# Tuning an antibody Fv against a phage tail assembly protein

The target, a phage tail assembly protein from Betaproteobacteria: MEIQLQYPFTTAAGQKLSAVTIRRLKVKDLKAIGEQSGGSEVSLELNGVARMCNLVPEDLDEMDAADYQAVKARFLEFVGIKGKPAVGAEPAGEVVPDAAE

The starting Fv: VH: DVQLQESGPSLVKPSQTLSLTCSVTGDSRSIKVWSWIRKFPGNRLEYMGYVADGDQTFYNPSLKSRISITRDTSKNQYYLDLNSVTTEDTATYYCANRTLDYWGQGTLVTVSA VL: DIVLTQSPATLSVTPGNSVSLSCRASQSTDTPVHWYQQKSHESPRLLIKATSELVSGIPSRFSGSGSGTDFTLSINSVETEDFGMYFCQQVHNNLVTFGGGTKLEIK

Computed backbone of the complex, before any changes:
Amino acid sequence: MEIQLQYPFTTAAGQKLSAVTIRRLKVKDLKAIGEQSGGSEVSLELNGVARMCNLVPEDLDEMDAADYQAVKARFLEFVGIKGKPAVGAEPAGEVVPDAAE
Amino acid sequence: DVQLQESGPSLVKPSQTLSLTCSVTGDSRSIKVWSWIRKFPGNRLEYMGYVADGDQTFYNPSLKSRISITRDTSKNQYYLDLNSVTTEDTATYYCANRTLDYWGQGTLVTVSA
Amino acid sequence: DIVLTQSPATLSVTPGNSVSLSCRASQSTDTPVHWYQQKSHESPRLLIKATSELVSGIPSRFSGSGSGTDFTLSINSVETEDFGMYFCQQVHNNLVTFGGGTKLEIK
């Protein structure tokens, strides 16, 4: 499966990407992501997105933030997390990965 | 400031497992991905693979059935195991970071009867 | 898989002259090429990233260019410290591939 990027970028390994190839995640992936993230929701999402893409977190550093949000939305779908309607409950609708770094 | 250093045997017999250690010293917090690369006689470089945080790995398909890269974060050590070696595995072995701008000094491993 | 073919295999040059080293990819991936130098008894050193970006601390006599399948490392006015091996490198489908190398040696 592929997600096309609006803004192509170069990974830390030096590969230019115009799309990311994603895979479905298994429980063993969720365990590894959780151990890697240390309880931070932002770190959990970043590590999860990277793992779904067969990349490492530092590969995502130059990805456009809008593209990252689109890829993260697919990650959340794959792990069974769907957005809830905001009824004045959350000050920010989604976690911004750049703010957590 | 971070330093990478390879260690292990300089001579391995055919059919055995080649096992190397990469030791990381200094400010290792900036290195999250540990790669192995080898240089054959005749100056050909081959990327072997990596291990990352969360024990995520990538292996060169040419080595996939023979290679294992692992880590022990409590020791800041990272390991290469290459099974069933032949004389064609004689090379200088390097560890490096993801971006391949930090390299160890390299260790020569000879595979010979 | 990408194969990077470097030519010439050996280039003999008198210091002060300029040279160009060729790297050709077996297919175009729209991915940049990176260039490394390796001197005797040293580890590889990154010179040029992303085809043409000079790495901080690398002398300005080094430059890179190219696109598609054809890439070039140029060294204006070669100095004695420049002798050694030069490798191009590309990443495709997470696999790092190096060229076969060009040996730059004193004539």

Heavy and light chain residues carry the prefixes H: and L:, target residues have none, and numbering runs sequentially along each chain. Every structure and binding effect here was computed rather than measured.

The site joined a loop and strand, Ala12 to Lys16, to a second loop around Val56, with Gln36, Arg51, Glu58 and Asp59 on nearby helices. Each step altered the working design, the best one so far.

## Step 1: H:Gly54Ser, H:Arg98Asn

Serine went in place of H:Gly54, whose backbone hydrogen-bonded to Arg51, and asparagine in place of H:Arg98, which lay against Ala12, Ala13, Val56 and Glu58 and salt-bridged Asp59.

With these substitutions, the binder was predicted to hold the target far less firmly, and both were dropped. No reliable pose emerged; asparagine may be too short to span arginine's contacts.

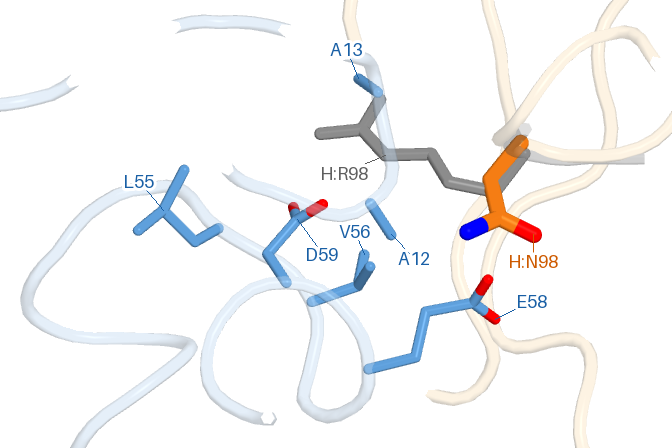
Asparagine in place of H:Arg98, overlaid on the earlier pose near Ala12, Val56 and Asp59 (old side chain gray, new orange, target blue). In every panel, a dashed line is a polar contact in that particular model; the text goes by what most predictions agree on, which may be fewer bonds.

## Step 2: H:Thr99Ser, L:Gln89Asn, L:Asn94Asp

Serine replaced H:Thr99, which rested on Ala12; asparagine replaced L:Gln89, which grazed Ala13; and aspartate replaced L:Asn94, whose backbone bonded to Gln15.

The prediction for this trio: binding down versus the working design, which stayed. All three positions lost contact or kept only a trace, and L:Asp30 lost its salt bridge to Lys16. A new backbone bond from L:Asn93 to Gln15 apparently could not compensate.

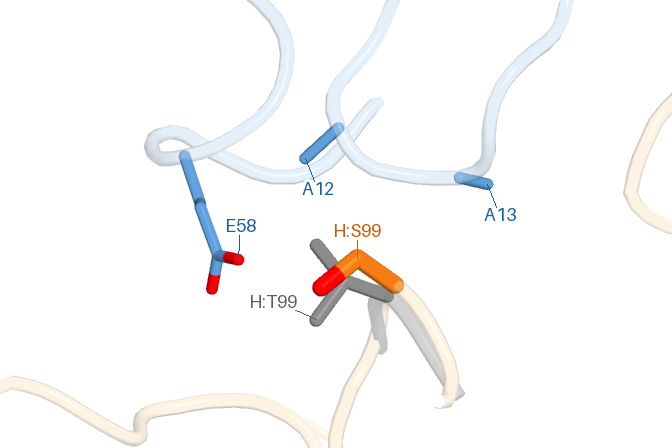
Serine in place of H:Thr99, beside Ala12, Ala13 and Glu58.

## Step 3: H:Gly54Asp, H:Arg98Asp, H:Thr99Met

Aspartates went in place of H:Gly54 and H:Arg98, the partners of Arg51 and Asp59, and methionine in place of H:Thr99, on Ala12.

In this variant, the modelled association was far weaker, and it was discarded. Its pose was uncertain, but Glu58 and Asp59 would plausibly repel H:Asp98.

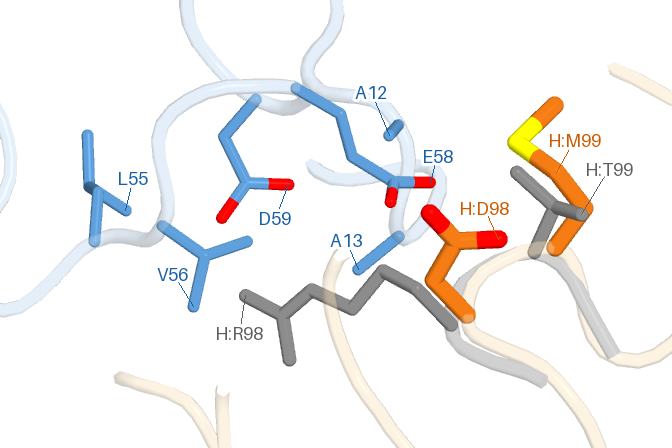
Aspartate and methionine in place of H:Arg98 and H:Thr99, overlaid on the earlier pose near Ala12, Glu58 and Asp59.

## Step 4: H:Tyr50Asp, H:Gln56His, H:Thr99Lys

Aspartate replaced H:Tyr50, which leaned on Val56; histidine replaced H:Gln56, which bonded to the Leu55 backbone; and lysine replaced H:Thr99, on Ala12.

With these in place, predicted binding was far weaker, and none was kept. No convincing pose was found. Putting a charge against nonpolar Val56 was one possible cost.

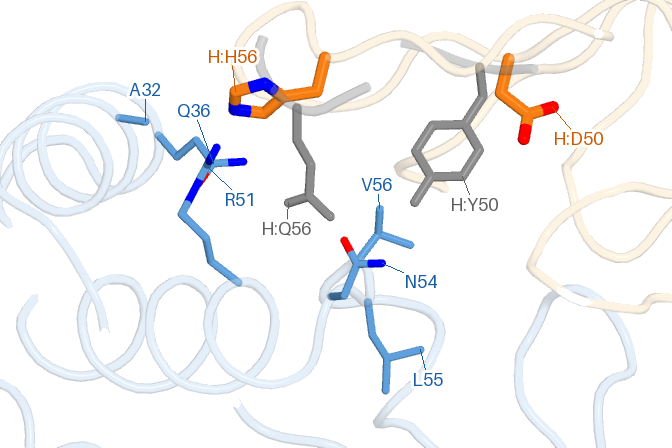
Histidine and aspartate in place of H:Gln56 and H:Tyr50, near Arg51, Leu55 and Val56.

## Step 5: H:Asp53Glu, H:Arg98Tyr

Glutamate went in place of H:Asp53, which touched Gln36, and tyrosine in place of H:Arg98, the salt-bridge partner of Asp59.

With this pair, the binder was predicted to hold the target more firmly, and it became the working design. H:Glu53 still met Gln36, while H:Tyr98 covered Ala12, Ala13 and Val56 and hydrogen-bonded to Asp59. The L:Asn93 backbone also gained a bond to Gln15. Tyrosine probably fitted because, like arginine, it offers a broad surface with a hydrogen-bond donor at its tip.

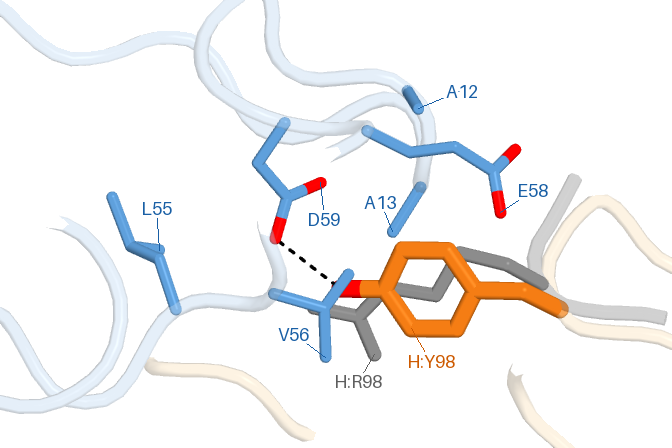
Tyrosine in place of H:Arg98, among Ala12, Ala13, Val56 and Asp59.

## Step 6: L:Thr31Asn, L:Val96Tyr

Asparagine replaced L:Thr31, which skimmed Gly14, Gln15 and Lys16, and tyrosine replaced L:Val96, which had no lasting contact.

The computed result: binding up, and both carried forward. L:Asn31 hydrogen-bonded to the Lys16 backbone, and L:Tyr96 reached Ala13. Together these seemingly outweighed losing the L:Asp30 salt bridge and the contact between L:Val91 and Gly14.

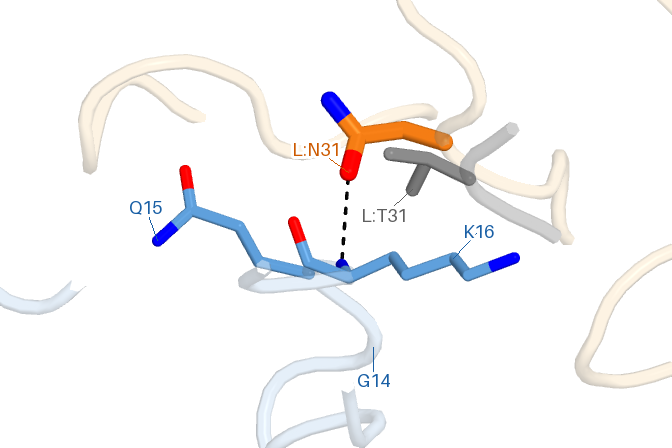
Asparagine in place of L:Thr31, alongside Gly14, Gln15 and Lys16.

## Step 7: H:Gly54Tyr, L:Pro32Ser, L:Val91Leu

Tyrosine went in place of H:Gly54, by Arg51; serine in place of L:Pro32, on Gly14; and leucine in place of L:Val91, on Ala13 and Gln15.

In this variant, the predicted interaction was far weaker, so it was set aside. H:Tyr54 kept the Arg51 bond and added contacts with Ala32, Glu35 and Gln36, and leucine retained valine's partners. However, L:Ser32 only brushed Gly14, and L:Asn94 lost a hydrogen bond to Gln15. A looser grip on the strand may have mattered more than the added contacts.

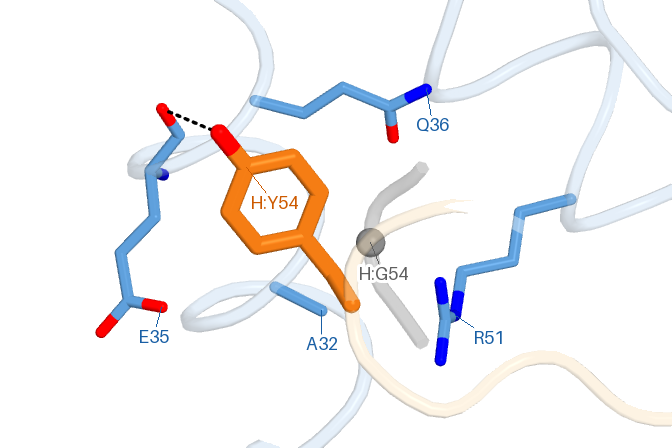
Tyrosine in place of H:Gly54, with Ala32, Glu35, Gln36 and Arg51.

## Step 8: H:Thr99Tyr, L:Asp30Trp

Tyrosine replaced H:Thr99, on Ala12, and tryptophan replaced L:Asp30, now only grazing Lys16.

With both rings in place, modelled binding was weaker, and neither stayed. The contacts were essentially unchanged and did not explain the loss.

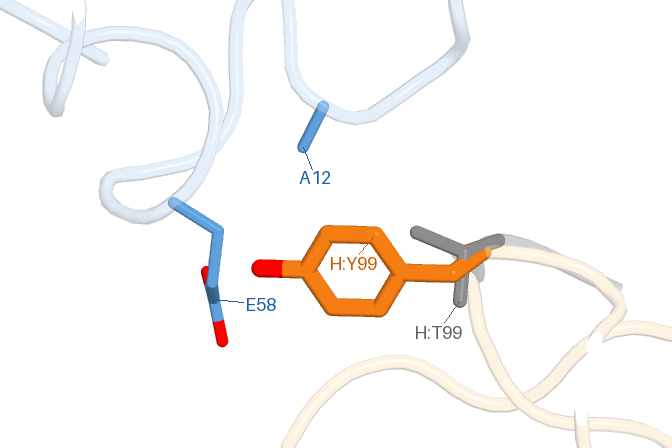
Tyrosine in place of H:Thr99, near Ala12 and Glu58.

## Step 9: H:Glu53Asp, H:Gly54Asn

Aspartate returned in place of H:Glu53, against Gln36, and asparagine went in place of H:Gly54, bonded to Arg51.

With these, the binder was expected to hold the target less firmly, and the working design stood. H:Asn54 kept the backbone bond and met Gln36, which H:Asp53 now scarcely reached, while H:Gln56 touched Arg51. The loop may prefer a backbone shape that glycine adopts most easily.

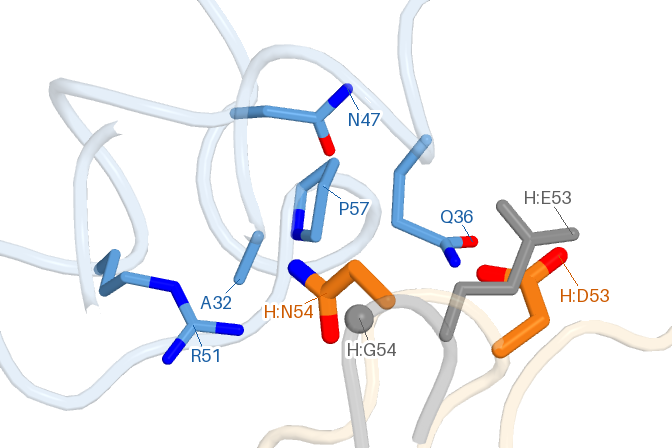
Asparagine and aspartate in place of H:Gly54 and H:Glu53, near Ala32, Gln36 and Arg51.

## Step 10: H:Tyr50Phe, L:Thr29Ser, L:Val91Phe

Phenylalanines replaced H:Tyr50, on Val56, and L:Val91, on Ala13 and Gln15. Serine replaced L:Thr29, which had no regular partner.

The prediction for these three: binding up, and all were adopted. H:Phe50 still met Val56, suggesting that the hydroxyl was dispensable, and L:Ser29 stayed clear of the target. L:Phe91 added Gly14, L:Asn31 bonded to Gln15, L:Asp30 met Lys16 and L:Pro32 met Thr10, while L:Asn93 and L:Asn94 lost their bonds to Gln15. Broader packing along the strand may have helped.

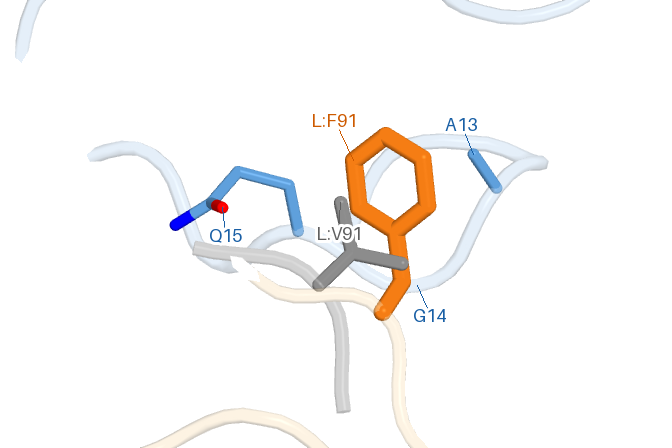
Phenylalanine in place of L:Val91, beside Ala13, Gly14 and Gln15.

## Step 11: H:Tyr98Arg, L:Phe91Val, L:Asn93Asp

Arginine returned in place of H:Tyr98, which bonded to Asp59, and valine in place of L:Phe91, which covered Ala13 to Gln15. Aspartate replaced L:Asn93, which brushed Gln15.

In this variant, the computed association was stronger, making it the working design. H:Arg98 restored the Asp59 salt bridge, the L:Asp93 backbone bonded to Gln15, and L:His34 and L:Asn94 bonded to the backbones of Gly14 and Asn54. L:Val91 left Gly14, L:Pro32 lost its packing, and L:Asn31 lost its Gln15 bond. The new polar contacts likely outweighed these losses, though no single substitution could be credited.

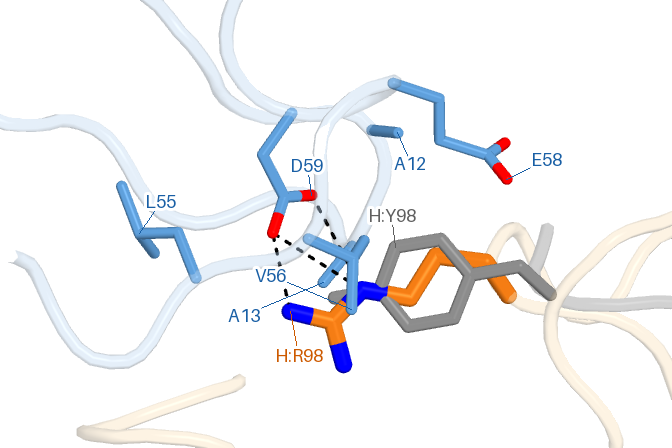
Arginine in place of H:Tyr98, among Ala12, Val56, Glu58 and Asp59.

## Step 12: H:Glu53Phe, H:Gln56Asn, L:Asn94Leu

Phenylalanine replaced H:Glu53, by now only skimming Gln36. Asparagine replaced H:Gln56 and leucine replaced L:Asn94, which bonded to the backbones of Leu55 and Asn54 respectively.

With these in place, predicted binding was far weaker, and they were rejected. There was no dependable pose, but both bonds were probably at risk: asparagine is shorter than glutamine, and leucine's side chain cannot hydrogen-bond.

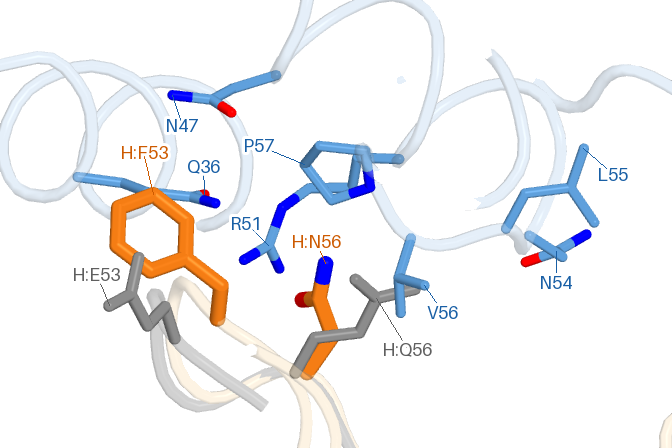
Asparagine and phenylalanine in place of H:Gln56 and H:Glu53, overlaid on the earlier pose near Gln36, Arg51 and Leu55.

## Step 13: H:Thr99Ala, L:Asp30Asn, L:His92Tyr

Alanine went in place of H:Thr99, on Ala12; asparagine in place of L:Asp30, grazing Lys16; and tyrosine in place of L:His92, grazing Gln15.

With these, the binder was predicted to hold the target about as firmly, and the working design was retained. All three new residues touched their partners only lightly, and L:Val91 gained Gly14. These positions seemed peripheral.

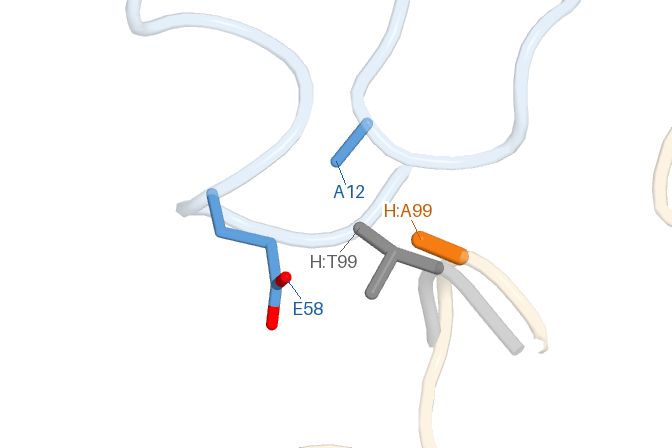
Alanine in place of H:Thr99, near Ala12 and Glu58.

## Step 14: H:Phe50His, L:Asn94Asp, L:Tyr96Thr

Histidine replaced H:Phe50, on Val56; aspartate replaced L:Asn94, bonded to the Asn54 backbone; and threonine replaced L:Tyr96, on Ala13.

The modelled result: binding sharply down, and nothing kept. The pose was unresolved, but histidine is more polar, aspartate lacks asparagine's side-chain donor, and threonine has less reach, so each could have contributed.

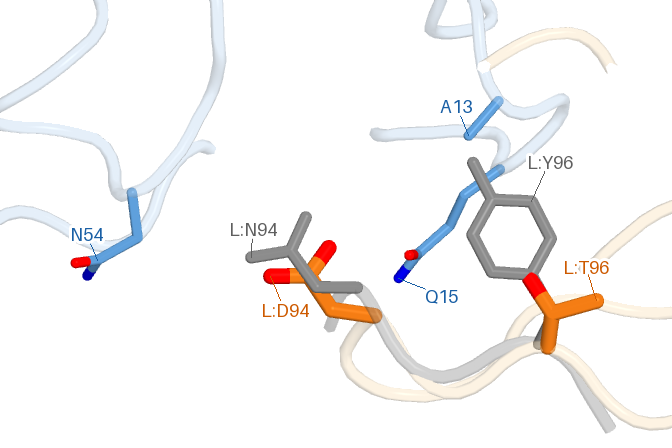
Aspartate and threonine in place of L:Asn94 and L:Tyr96, with Ala13, Gln15 and Asn54.

## Step 15: H:Gly54Ala, L:Tyr96Arg

Alanine went in place of H:Gly54, bonded to Arg51, and arginine in place of L:Tyr96, on Ala13.

In this variant, the predicted interaction was weaker, and it was dropped. H:Ala54 met Ala32 and Gln36 but lost the Arg51 bond. L:Arg96 stayed on Ala13 and bonded to its backbone, and H:Glu53 bonded to Gln36. Disturbing the glycine loop or partly burying a charge may have outweighed those gains.

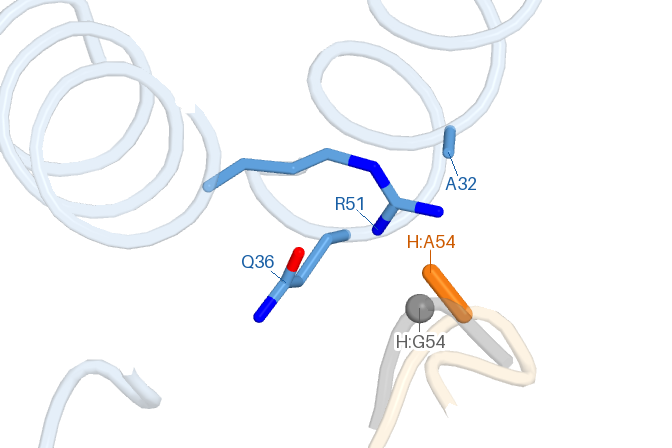
Alanine in place of H:Gly54, beside Ala32, Gln36 and Arg51.

## Step 16: H:Gly54Asp, L:Tyr96Ser

Aspartate replaced H:Gly54, Arg51's partner, and serine replaced L:Tyr96, Ala13's.

With this pair in place, computed binding was far weaker, and neither was kept. H:Asp54 retained the backbone bond, touched Gln36 and salt-bridged Arg51, but L:Ser96 lost Ala13 and H:Thr99 lost Ala12. The salt bridge apparently could not make up for losing the glycine and that packing.

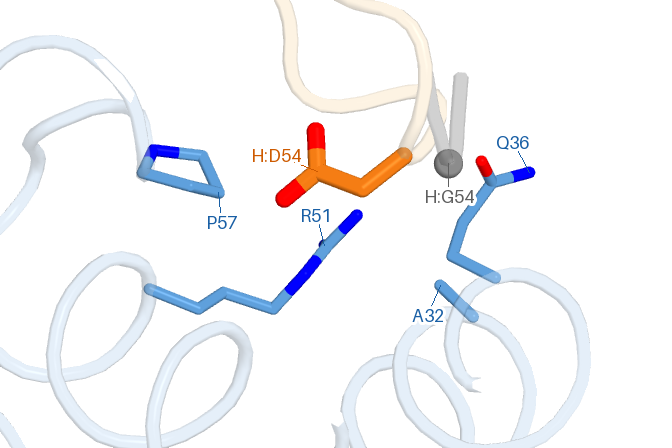
Aspartate in place of H:Gly54, near Ala32, Gln36, Arg51 and Pro57.

## The final design

The best design came from step 11, and its predicted binding was far better than the starting Fv's: VH: DVQLQESGPSLVKPSQTLSLTCSVTGDSRSIKVWSWIRKFPGNRLEYMGFVAEGDQTFYNPSLKSRISITRDTSKNQYYLDLNSVTTEDTATYYCANRTLDYWGQGTLVTVSA VL: DIVLTQSPATLSVTPGNSVSLSCRASQSSDNPVHWYQQKSHESPRLLIKATSELVSGIPSRFSGSGSGTDFTLSINSVETEDFGMYFCQQVHDNLYTFGGGTKLEIK

It carried H:Phe50, H:Glu53, L:Ser29, L:Asn31, L:Asp93 and L:Tyr96, and its interface was modelled with confidence.

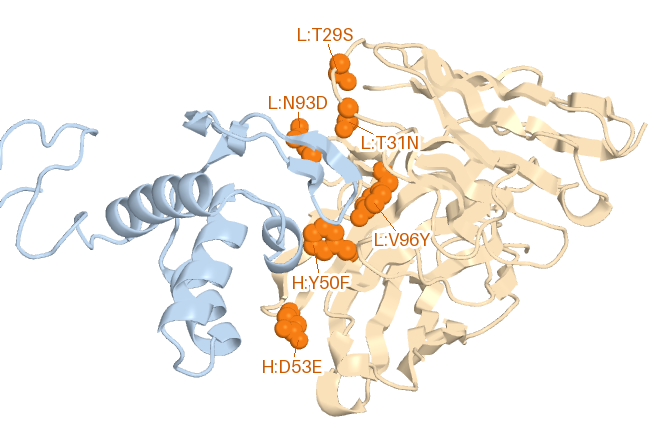
The final complex, with the target pale blue, the binder pale orange and side chains that differ from the start as orange spheres.

## What this target wants

Substitutions always came in groups, so individual preferences remain inferences. The predictions favored a long hydrogen-bond donor at H:98, arginine or tyrosine, spanning Ala12, Ala13 and Val56 to reach Asp59. Around it they favored nonpolar packing: H:Val33 and phenylalanine or tyrosine at H:50 on Val56, with L:Val91 and L:Tyr96 on Ala13.

They also favored polar side chains that bond to the target's exposed backbone: H:Gln56 to Leu55, L:Asn31 to Lys16, L:His34 to Gly14 and L:Asn94 to Asn54. The binder's own backbone engaged Gln15 through L:Asp93 and Arg51 through H:Gly54.

Every variant that replaced that glycine fared worse, even when it added contacts. The predictions likewise argued against short or acidic residues at H:98, aspartate or histidine at H:50, small residues at L:96, and giving up the amide at L:94.